# Interface changes in a nanobody designed against a helix-turn-helix protein

The target is a helix-turn-helix DNA binding domain protein from an unclassified Montyvirus.

Target sequence: MNPQDHIDGEKATVRKVSRMVRREYVCTGDVLKVVAELQNCAPIAADKQLSARALAAQTHLVKARTLLQEVYEDLDNHAEGLVS

Starting nanobody sequence: QVKLEESGGGLVQAGGSLRLSCAASGRISSINFMGWFRQTPGKERELVAAILSKNGVTHYADSVKGRFTISRDNAKSTVYLQMNSLKPEDTAVYYCAAWDKDPAKLYWGPGTQVTVSS

Modelled complex:
Amino acid sequence: MNPQDHIDGEKATVRKVSRMVRREYVCTGDVLKVVAELQNCAPIAADKQLSARALAAQTHLVKARTLLQEVYEDLDNHAEGLVS
Amino acid sequence: QVKLEESGGGLVQAGGSLRLSCAASGRISSINFMGWFRQTPGKERELVAAILSKNGVTHYADSVKGRFTISRDNAKSTVYLQMNSLKPEDTAVYYCAAWDKDPAKLYWGPGTQVTVSS
């Protein structure tokens, strides 16, 4: 195996992982939306403790979602930096 | 589209107070929560405080509980962060954030610098 075959294989692997991370990023948006729908239910909205816990979960999801975006962008940049 | 604009940042001595404002404009009817995050160079953004649009329930990071208070105006288009008993460790760029549940999208403001001198 020559060095160029190694580089091409690594580039393809990094791009595949980046696409997987991007799919998880999209999924976190769906989870945030579901939590918002649950927070609109009258019993949940009236329960301060449960509402606060749901909001806390949402803020953690927002942070995780931001990190996932940074990860797939860094992976894309890394793949572009691999010379052919 | 939602646009966020922060104001109220600046330089303050330890023990002092600042009040940040974030005005939201555009289509804000589906904003689920708004909040404040902060970031120091080389570190990830961290939560400071959040407020739920529907019922005004709040959540705070442990590091600011008892010192910072998030609130909003009656129209729910502006959120405020009252920062009391400021410490040098609070020095950061403070970002307003709004999570729009439909379409599921997170909006960020450009940030406002808060610097706490000892």

All structures and outcomes described here come from computed predictions of the interface, and no affinity has been measured.

## CDR2 and its neighbouring loops

Ala50Val/His59Phe/Ala104Asn (numbered sequentially along the chain), applied to the starting binder, yields about the same predicted binding. In CDR2, Val50 keeps the contact with target Leu55 and adds Thr59, while Phe59 lies against target Leu55 and Ala56 as histidine does. In CDR3, Asn104 trades a contact with target Gly29 for a hydrogen bond to Arg65. Elsewhere, binder Lys101 gains a salt bridge to target Glu37, but binder Asn32 loses its hydrogen bond to target Gln39. Gains and losses may cancel, and the starting design remains the parent sequence, on which the next changes are made.

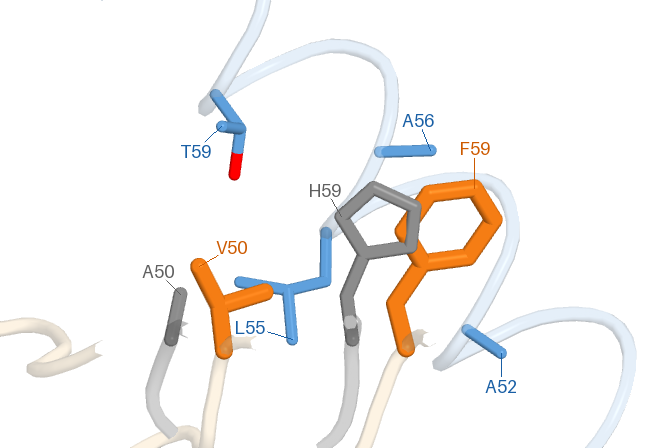
His59Phe and Ala50Val beside target Ala52, Leu55, Ala56 and Thr59, with old side chains in gray, new ones in orange and target residues in blue. Here and below, any dashes link polar atoms that lie close in one sampled model; the text counts only contacts that most of the models share.

Following Val57Phe/Ala104Thr, predicted binding is greatly reduced. In the parent sequence, Val57 sits against target Ser51 and Ala52, and binder Ala104 meets target Gly29. The variant cannot be placed reliably, so its contacts are unknown. A phenyl ring may be too large to lie so near the target helix, although the two changes are not separated.

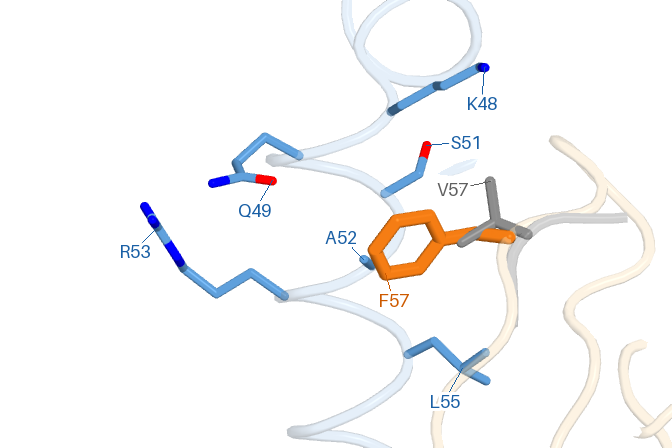
Val57Phe, overlaid on the parent's pose, near target Lys48, Ser51, Ala52 and Leu55.

With Asn32Phe/Leu52Ile applied, binding is expected to be reduced. Asn32 in CDR1 hydrogen-bonds to target Gln39 and Gln58, and binder Leu52 rests against target Gln39 and Leu55. Phenylalanine cannot make those side-chain hydrogen bonds, and isoleucine branches closer to the backbone than leucine. Either could explain why the model finds no dependable arrangement.

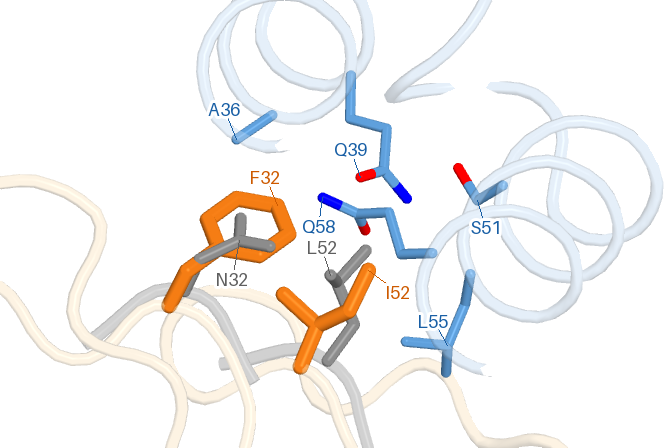
Asn32Phe and Leu52Ile with target Ala36, Gln39, Leu55 and Gln58.

Under Asn55Ile/Thr58Asn/His59Met, the computed affinity moves sharply downward. Binder Asn55 originally hydrogen-bonds to target Ser51 and the backbone of Ala45, binder His59 covers target Leu55 and Ala56, and binder Thr58 only grazes the surface. The new binding geometry is uncertain. Loss of the Asn55 amide is a plausible cause, as is replacing the ring at position 59 with a flexible chain.

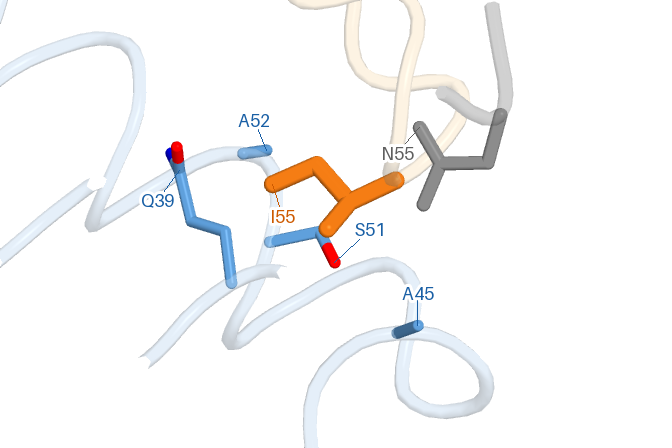
Asn55Ile, overlaid on the parent's pose, near target Gln39, Ala45, Ser51 and Ala52.

Phe33Ile/Leu52Tyr, applied to the still unchanged parent sequence, is predicted to yield a much looser binder. Phe33 spans target Leu55, Gln58, Thr59 and Val62, and binder Leu52 also leans on target Leu55. No trustworthy placement emerges for the variant. Shrinking one side chain while enlarging the other may spoil their shared fit around that leucine.

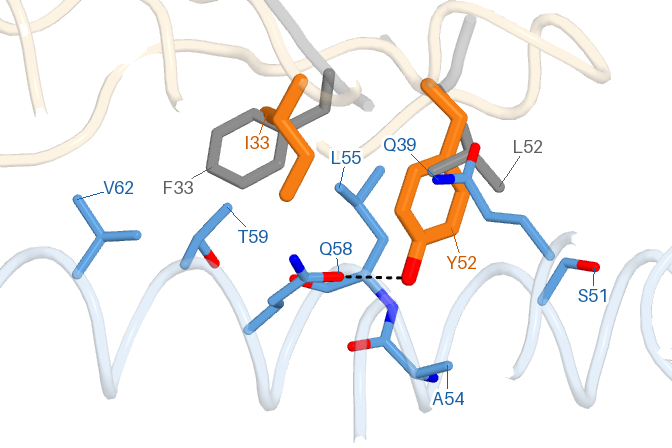
Leu52Tyr and Phe33Ile among target Gln39, Leu55, Gln58, Thr59 and Val62.

## Target Asn40 and the Leu55 patch

Following Lys54Asn/Pro103Thr, predicted binding is enhanced. Lys54 simply rests against target Asn40, whereas the shorter, neutral Asn54 forms a hydrogen bond to it. Binder Pro103 has no persistent contact and Thr103 only brushes target Lys33, but the backbone of neighbouring Asp102 now hydrogen-bonds to that lysine, perhaps because removing proline lets the loop adjust. Binder Trp99 also reaches target Val62, while binder Asn32 loses its contacts with target Ala36 and Gln39. Neither change can be credited alone, and both enter the parent sequence.

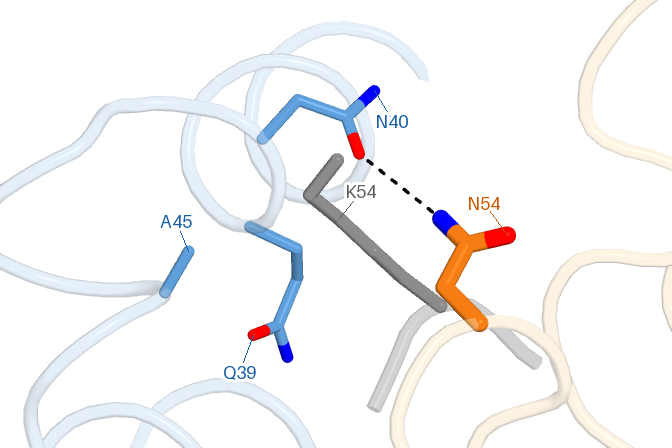
Lys54Asn beside target Gln39, Asn40 and Ala45.

With Asn32Gln/Phe33Ser/Asn54Leu applied, binding is expected to be roughly maintained. Ser33 gives up the broad contact of the phenyl ring but takes over the hydrogen bond to target Gln58 from position 32. The longer Gln32 touches target Ala36 and hydrogen-bonds to Gln39 and Asn40, while binder Leu54 meets Asn40 without a hydrogen bond. The rearranged polar contacts may compensate for the missing ring. The parent sequence is retained.

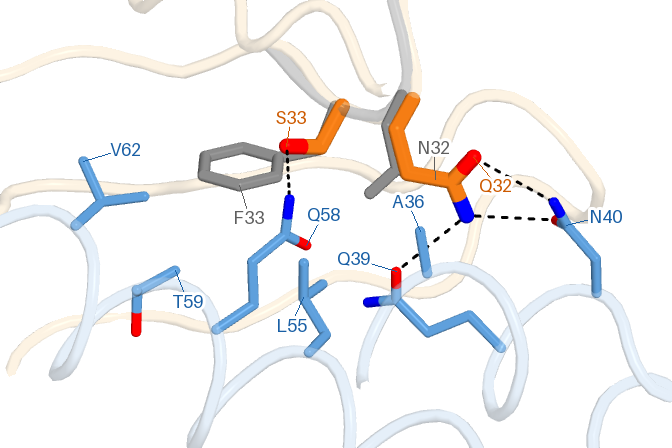
Phe33Ser and Asn32Gln with target Ala36, Gln39, Asn40, Leu55 and Gln58.

Under Asn32Thr/Phe33Thr/Ala50Glu, the modelled affinity falls steeply. In the parent sequence, Asn32 hydrogen-bonds to target Gln58, and binder Phe33 and Ala50 both adjoin target Leu55. The variant has no well-defined binding mode. Glutamate would bring a charge against a nonpolar side chain, and Thr32 is probably too short to make the bonds seen with glutamine.

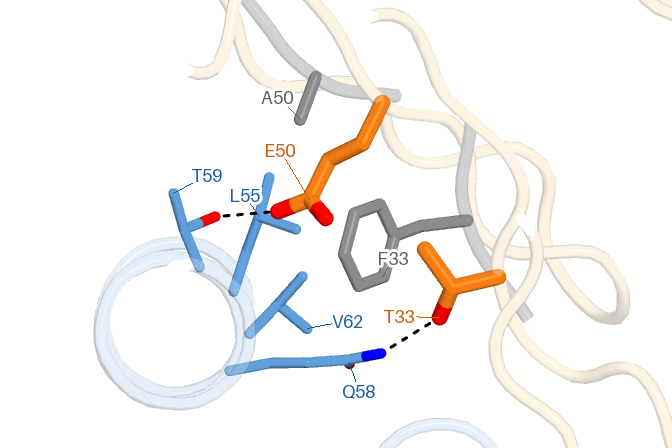
Phe33Thr and Ala50Glu facing target Leu55, Gln58, Thr59 and Val62.

Phe33Met/Leu52His/His59Met, applied to the same parent sequence, yields a far looser binder in the prediction. All three original residues touch target Leu55, and the model cannot settle where their replacements lie. Exchanging two rings for flexible chains and a leucine for a polar ring may break up the enclosure around that target residue.

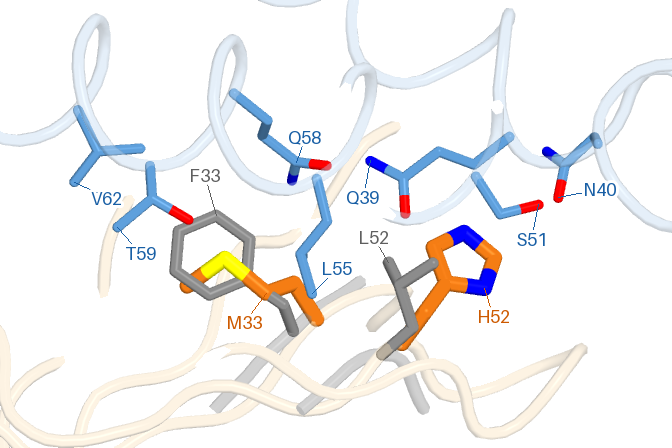
Phe33Met and Leu52His near target Gln39, Leu55, Gln58 and Val62.

## CDR3 and target Leu32 to Ala36

Following Trp99Tyr/Lys101Gly/Asp102Gly, computed binding is enhanced. Trp99 contacts target Leu32, Lys33, Ala36 and Val62, of which the smaller Tyr99 keeps Leu32 and Ala36. The glycines make no lasting contact, so the Lys101 contact with target Ala36 and the Asp102 backbone bond to target Lys33 disappear.

These local losses do not explain the gain, which may come from a shift in how the binder sits. Binder Asn32 now lies against target Ala36 and hydrogen-bonds to its backbone, and framework Phe37 meets target Val62, while binder Phe33 withdraws from target Thr59 and Val62. A less bulky, more flexible CDR3 could permit this shift. All three changes are carried into the parent sequence.

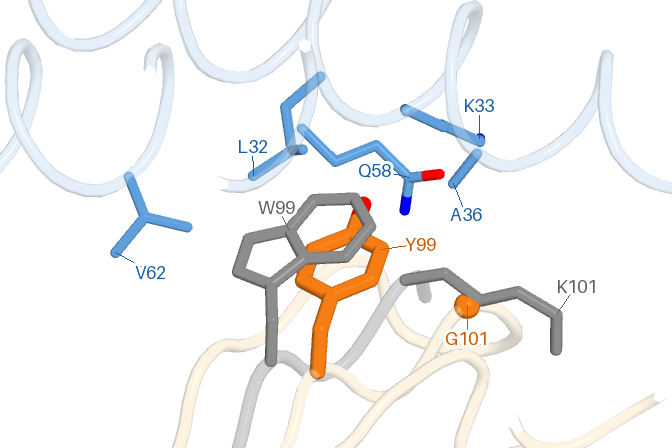
Trp99Tyr and Lys101Gly beside target Leu32, Lys33, Ala36 and Val62.

## Polar and nonpolar contacts across the three loops

With Asn32Ser/Asn55Asp/Val57Thr applied, binding is expected to be strongly reduced. In the parent sequence, Asn32 links target Ala36 and Gln58, binder Asn55 hydrogen-bonds to target Ser51 and through its own backbone to Lys48, and binder Val57 nestles against target Lys48, Ser51 and Ala52. The variant's contacts are unresolved. Although the changes look conservative, serine shortens the reach, aspartate replaces a hydrogen-bond donor with a charge, and threonine puts a hydroxyl where a methyl group sat, any of which could matter.

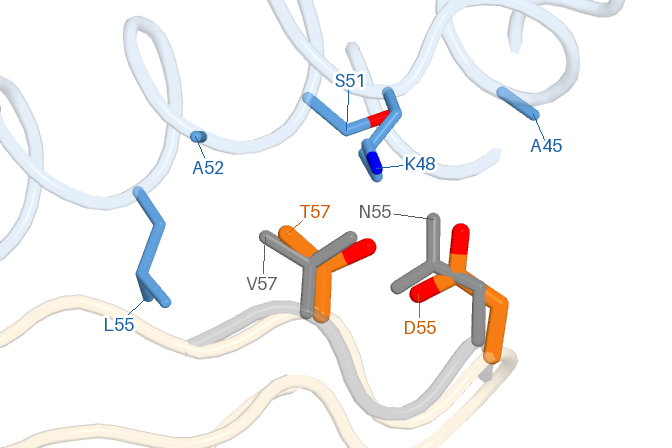
Val57Thr and Asn55Asp with target Ala45, Lys48, Ser51 and Ala52.

Under Leu52Val/Val57Trp/Tyr99Ile, the predicted affinity drops far below that of the parent sequence, and no convincing complex is found. Val52 may fall short of target Gln39 and Leu55, and binder Ile99 lacks the ring that covers target Leu32 and Ala36. Tryptophan at position 57, like phenylalanine earlier, may crowd target Ser51 and Ala52.

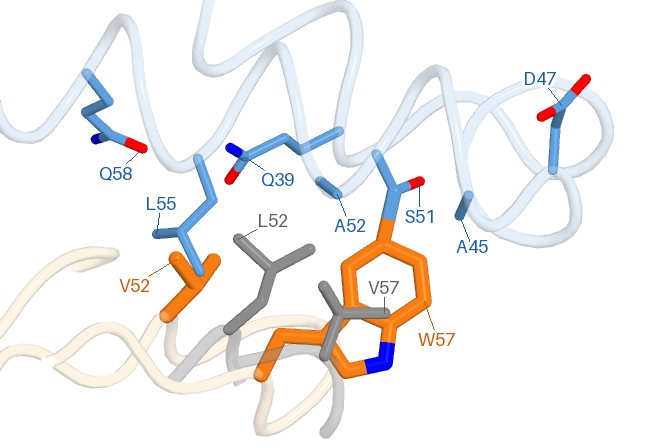
Val57Trp and Leu52Val among target Gln39, Ser51, Ala52 and Leu55.

Phe33Leu/Ile51Leu/Leu52Val, applied to the parent sequence, is modelled as a much weaker binder. Phe33 contacts target Leu55 and Gln58, binder Leu52 contacts target Gln39 and Leu55, and binder Ile51 is marginal to the interface. All three positions stay hydrophobic, yet the placement becomes unreliable, which suggests that size and shape matter here as well as nonpolar character.

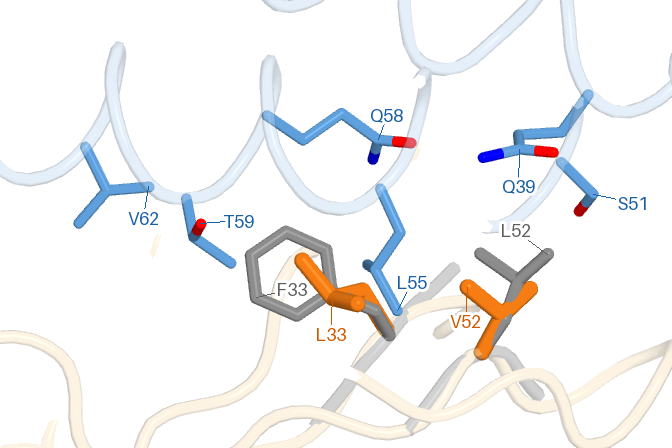
Phe33Leu and Leu52Val, overlaid on the parent's pose, near target Gln39, Leu55 and Gln58.

Following Asn32Met/Tyr99Trp, predicted binding is greatly reduced, with no clear docking geometry. Methionine lacks the amide with which Asn32 can bond to target Ala36 and Gln58. Tryptophan occupies position 99 against target Leu32 in earlier parent sequences, so it is not inherently unsuitable. The cost may lie in the lost amide or in a poorer fit of the larger ring within the altered CDR3.

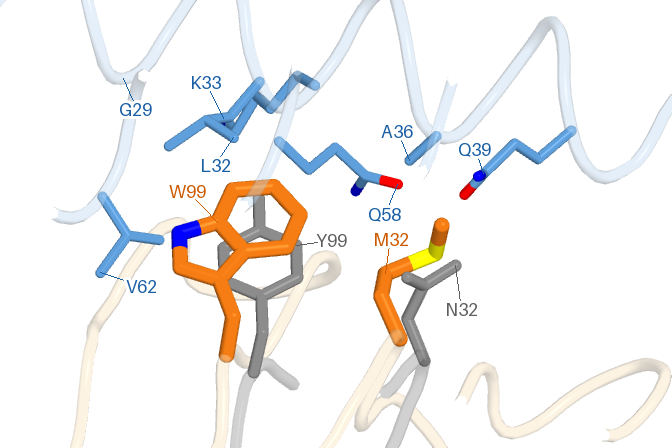
Tyr99Trp and Asn32Met with target Leu32, Ala36, Gln39 and Gln58.

With Ala50Leu/His59Tyr/Tyr99Asn applied, binding is expected to be much weaker. Ala50 and His59 both adjoin target Leu55, and binder Tyr99 covers target Leu32 and Ala36, but the new contacts cannot be assigned. Valine and phenylalanine are tolerated at positions 50 and 59 in the starting design, so the slightly larger leucine and tyrosine may exceed the available room. The small, polar Asn99 also seems a poor match for its nonpolar patch.

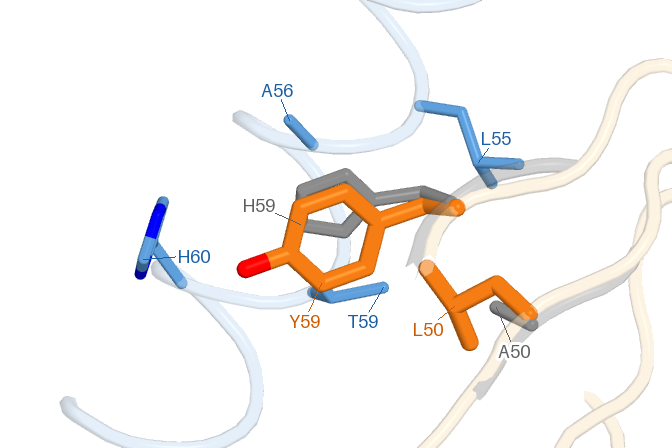
His59Tyr and Ala50Leu, overlaid on the parent's pose, beside target Leu55, Ala56, Thr59 and His60.

Under Asn32Asp/Asn54His, the computed affinity moves sharply downward. Asp32 keeps the hydrogen bond to target Gln58 but loses both the backbone bond and the close contact with Ala36, consistent with a carboxylate being unable to donate to a backbone carbonyl. Binder Asn54 only skims target Gln39 and Asn40 in this parent sequence, and His54 is similarly peripheral near Ala45. Framework Glu44 also loses its packing against target Lys63. The contacts point to position 32, although that change is not isolated.

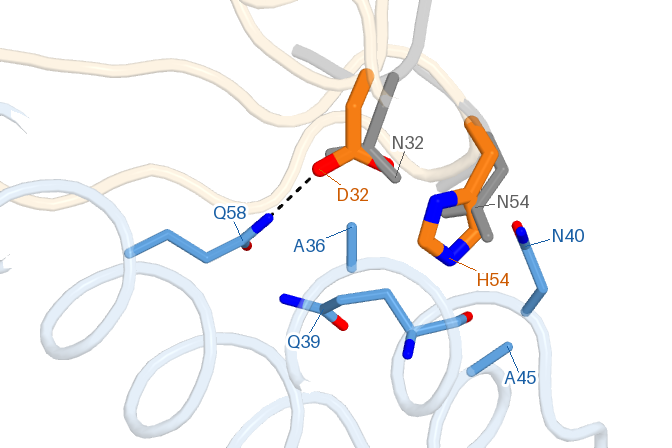
Asn32Asp and Asn54His near target Ala36, Gln39, Asn40, Ala45 and Gln58.

Asn55Leu/Leu106Val, applied to the parent sequence, is predicted to yield a far looser binder, whose position on the target is undetermined. Leucine cannot reproduce the hydrogen bond from binder Asn55 to target Ser51, and the shorter Val106 may no longer reach target Val62 as Leu106 does. Neither change is kept.

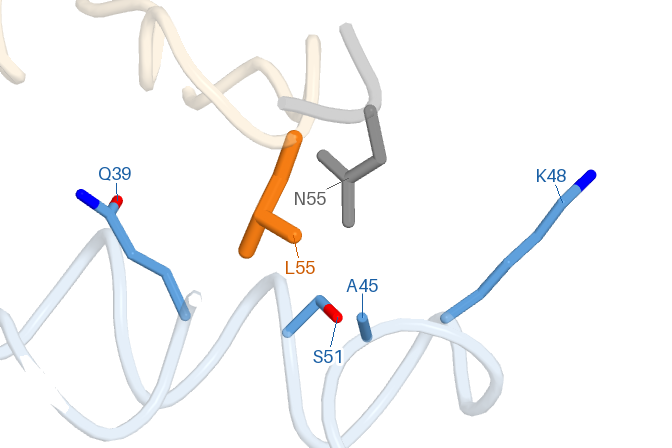
Asn55Leu beside target Gln39, Ala45, Lys48 and Ser51.

## The whole interface

The best design carries Lys54Asn/Trp99Tyr/Lys101Gly/Asp102Gly/Pro103Thr. Its predicted binding is far better than that of the starting nanobody, and its interface is modelled with moderate confidence.

Final sequence: QVKLEESGGGLVQAGGSLRLSCAASGRISSINFMGWFRQTPGKERELVAAILSNNGVTHYADSVKGRFTISRDNAKSTVYLQMNSLKPEDTAVYYCAAYDGGTAKLYWGPGTQVTVSS

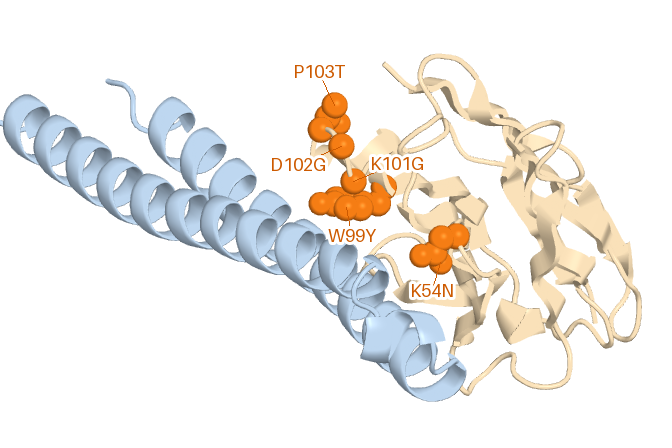
The final complex, with the target in pale blue, the binder in pale orange and side chains that differ from the start as orange spheres.

Because every design combines changes, preferences at single positions are inferences. The predictions favor a close-fitting cluster around target Leu55, made of binder Phe33, a small residue at 50, leucine at 52 and histidine or phenylalanine at 59. Serine at 33 is tolerated in a design that also carries Gln32 and Leu54. They also favor neutral amides, with Asn32 bonding to target Ala36 and Gln58 and binder Asn55 to target Ser51, next to a compact, nonpolar Val57.

In CDR3, the favored combination is an aromatic Tyr99 against target Leu32 and Ala36, with glycines at 101 and 102. Binder Phe37, Leu106 and Trp108 supply nonpolar cover for target Val62, while binder Leu47 meets target Thr59 and binder Glu44 pairs with target Lys63, although the framework positions are untested. The predictions argue against large rings at 57, charge or much added bulk at 50, replacing Leu52, removing the ring at 99, and hydrophobic or acidic substitutes for the amides at 32 and 55.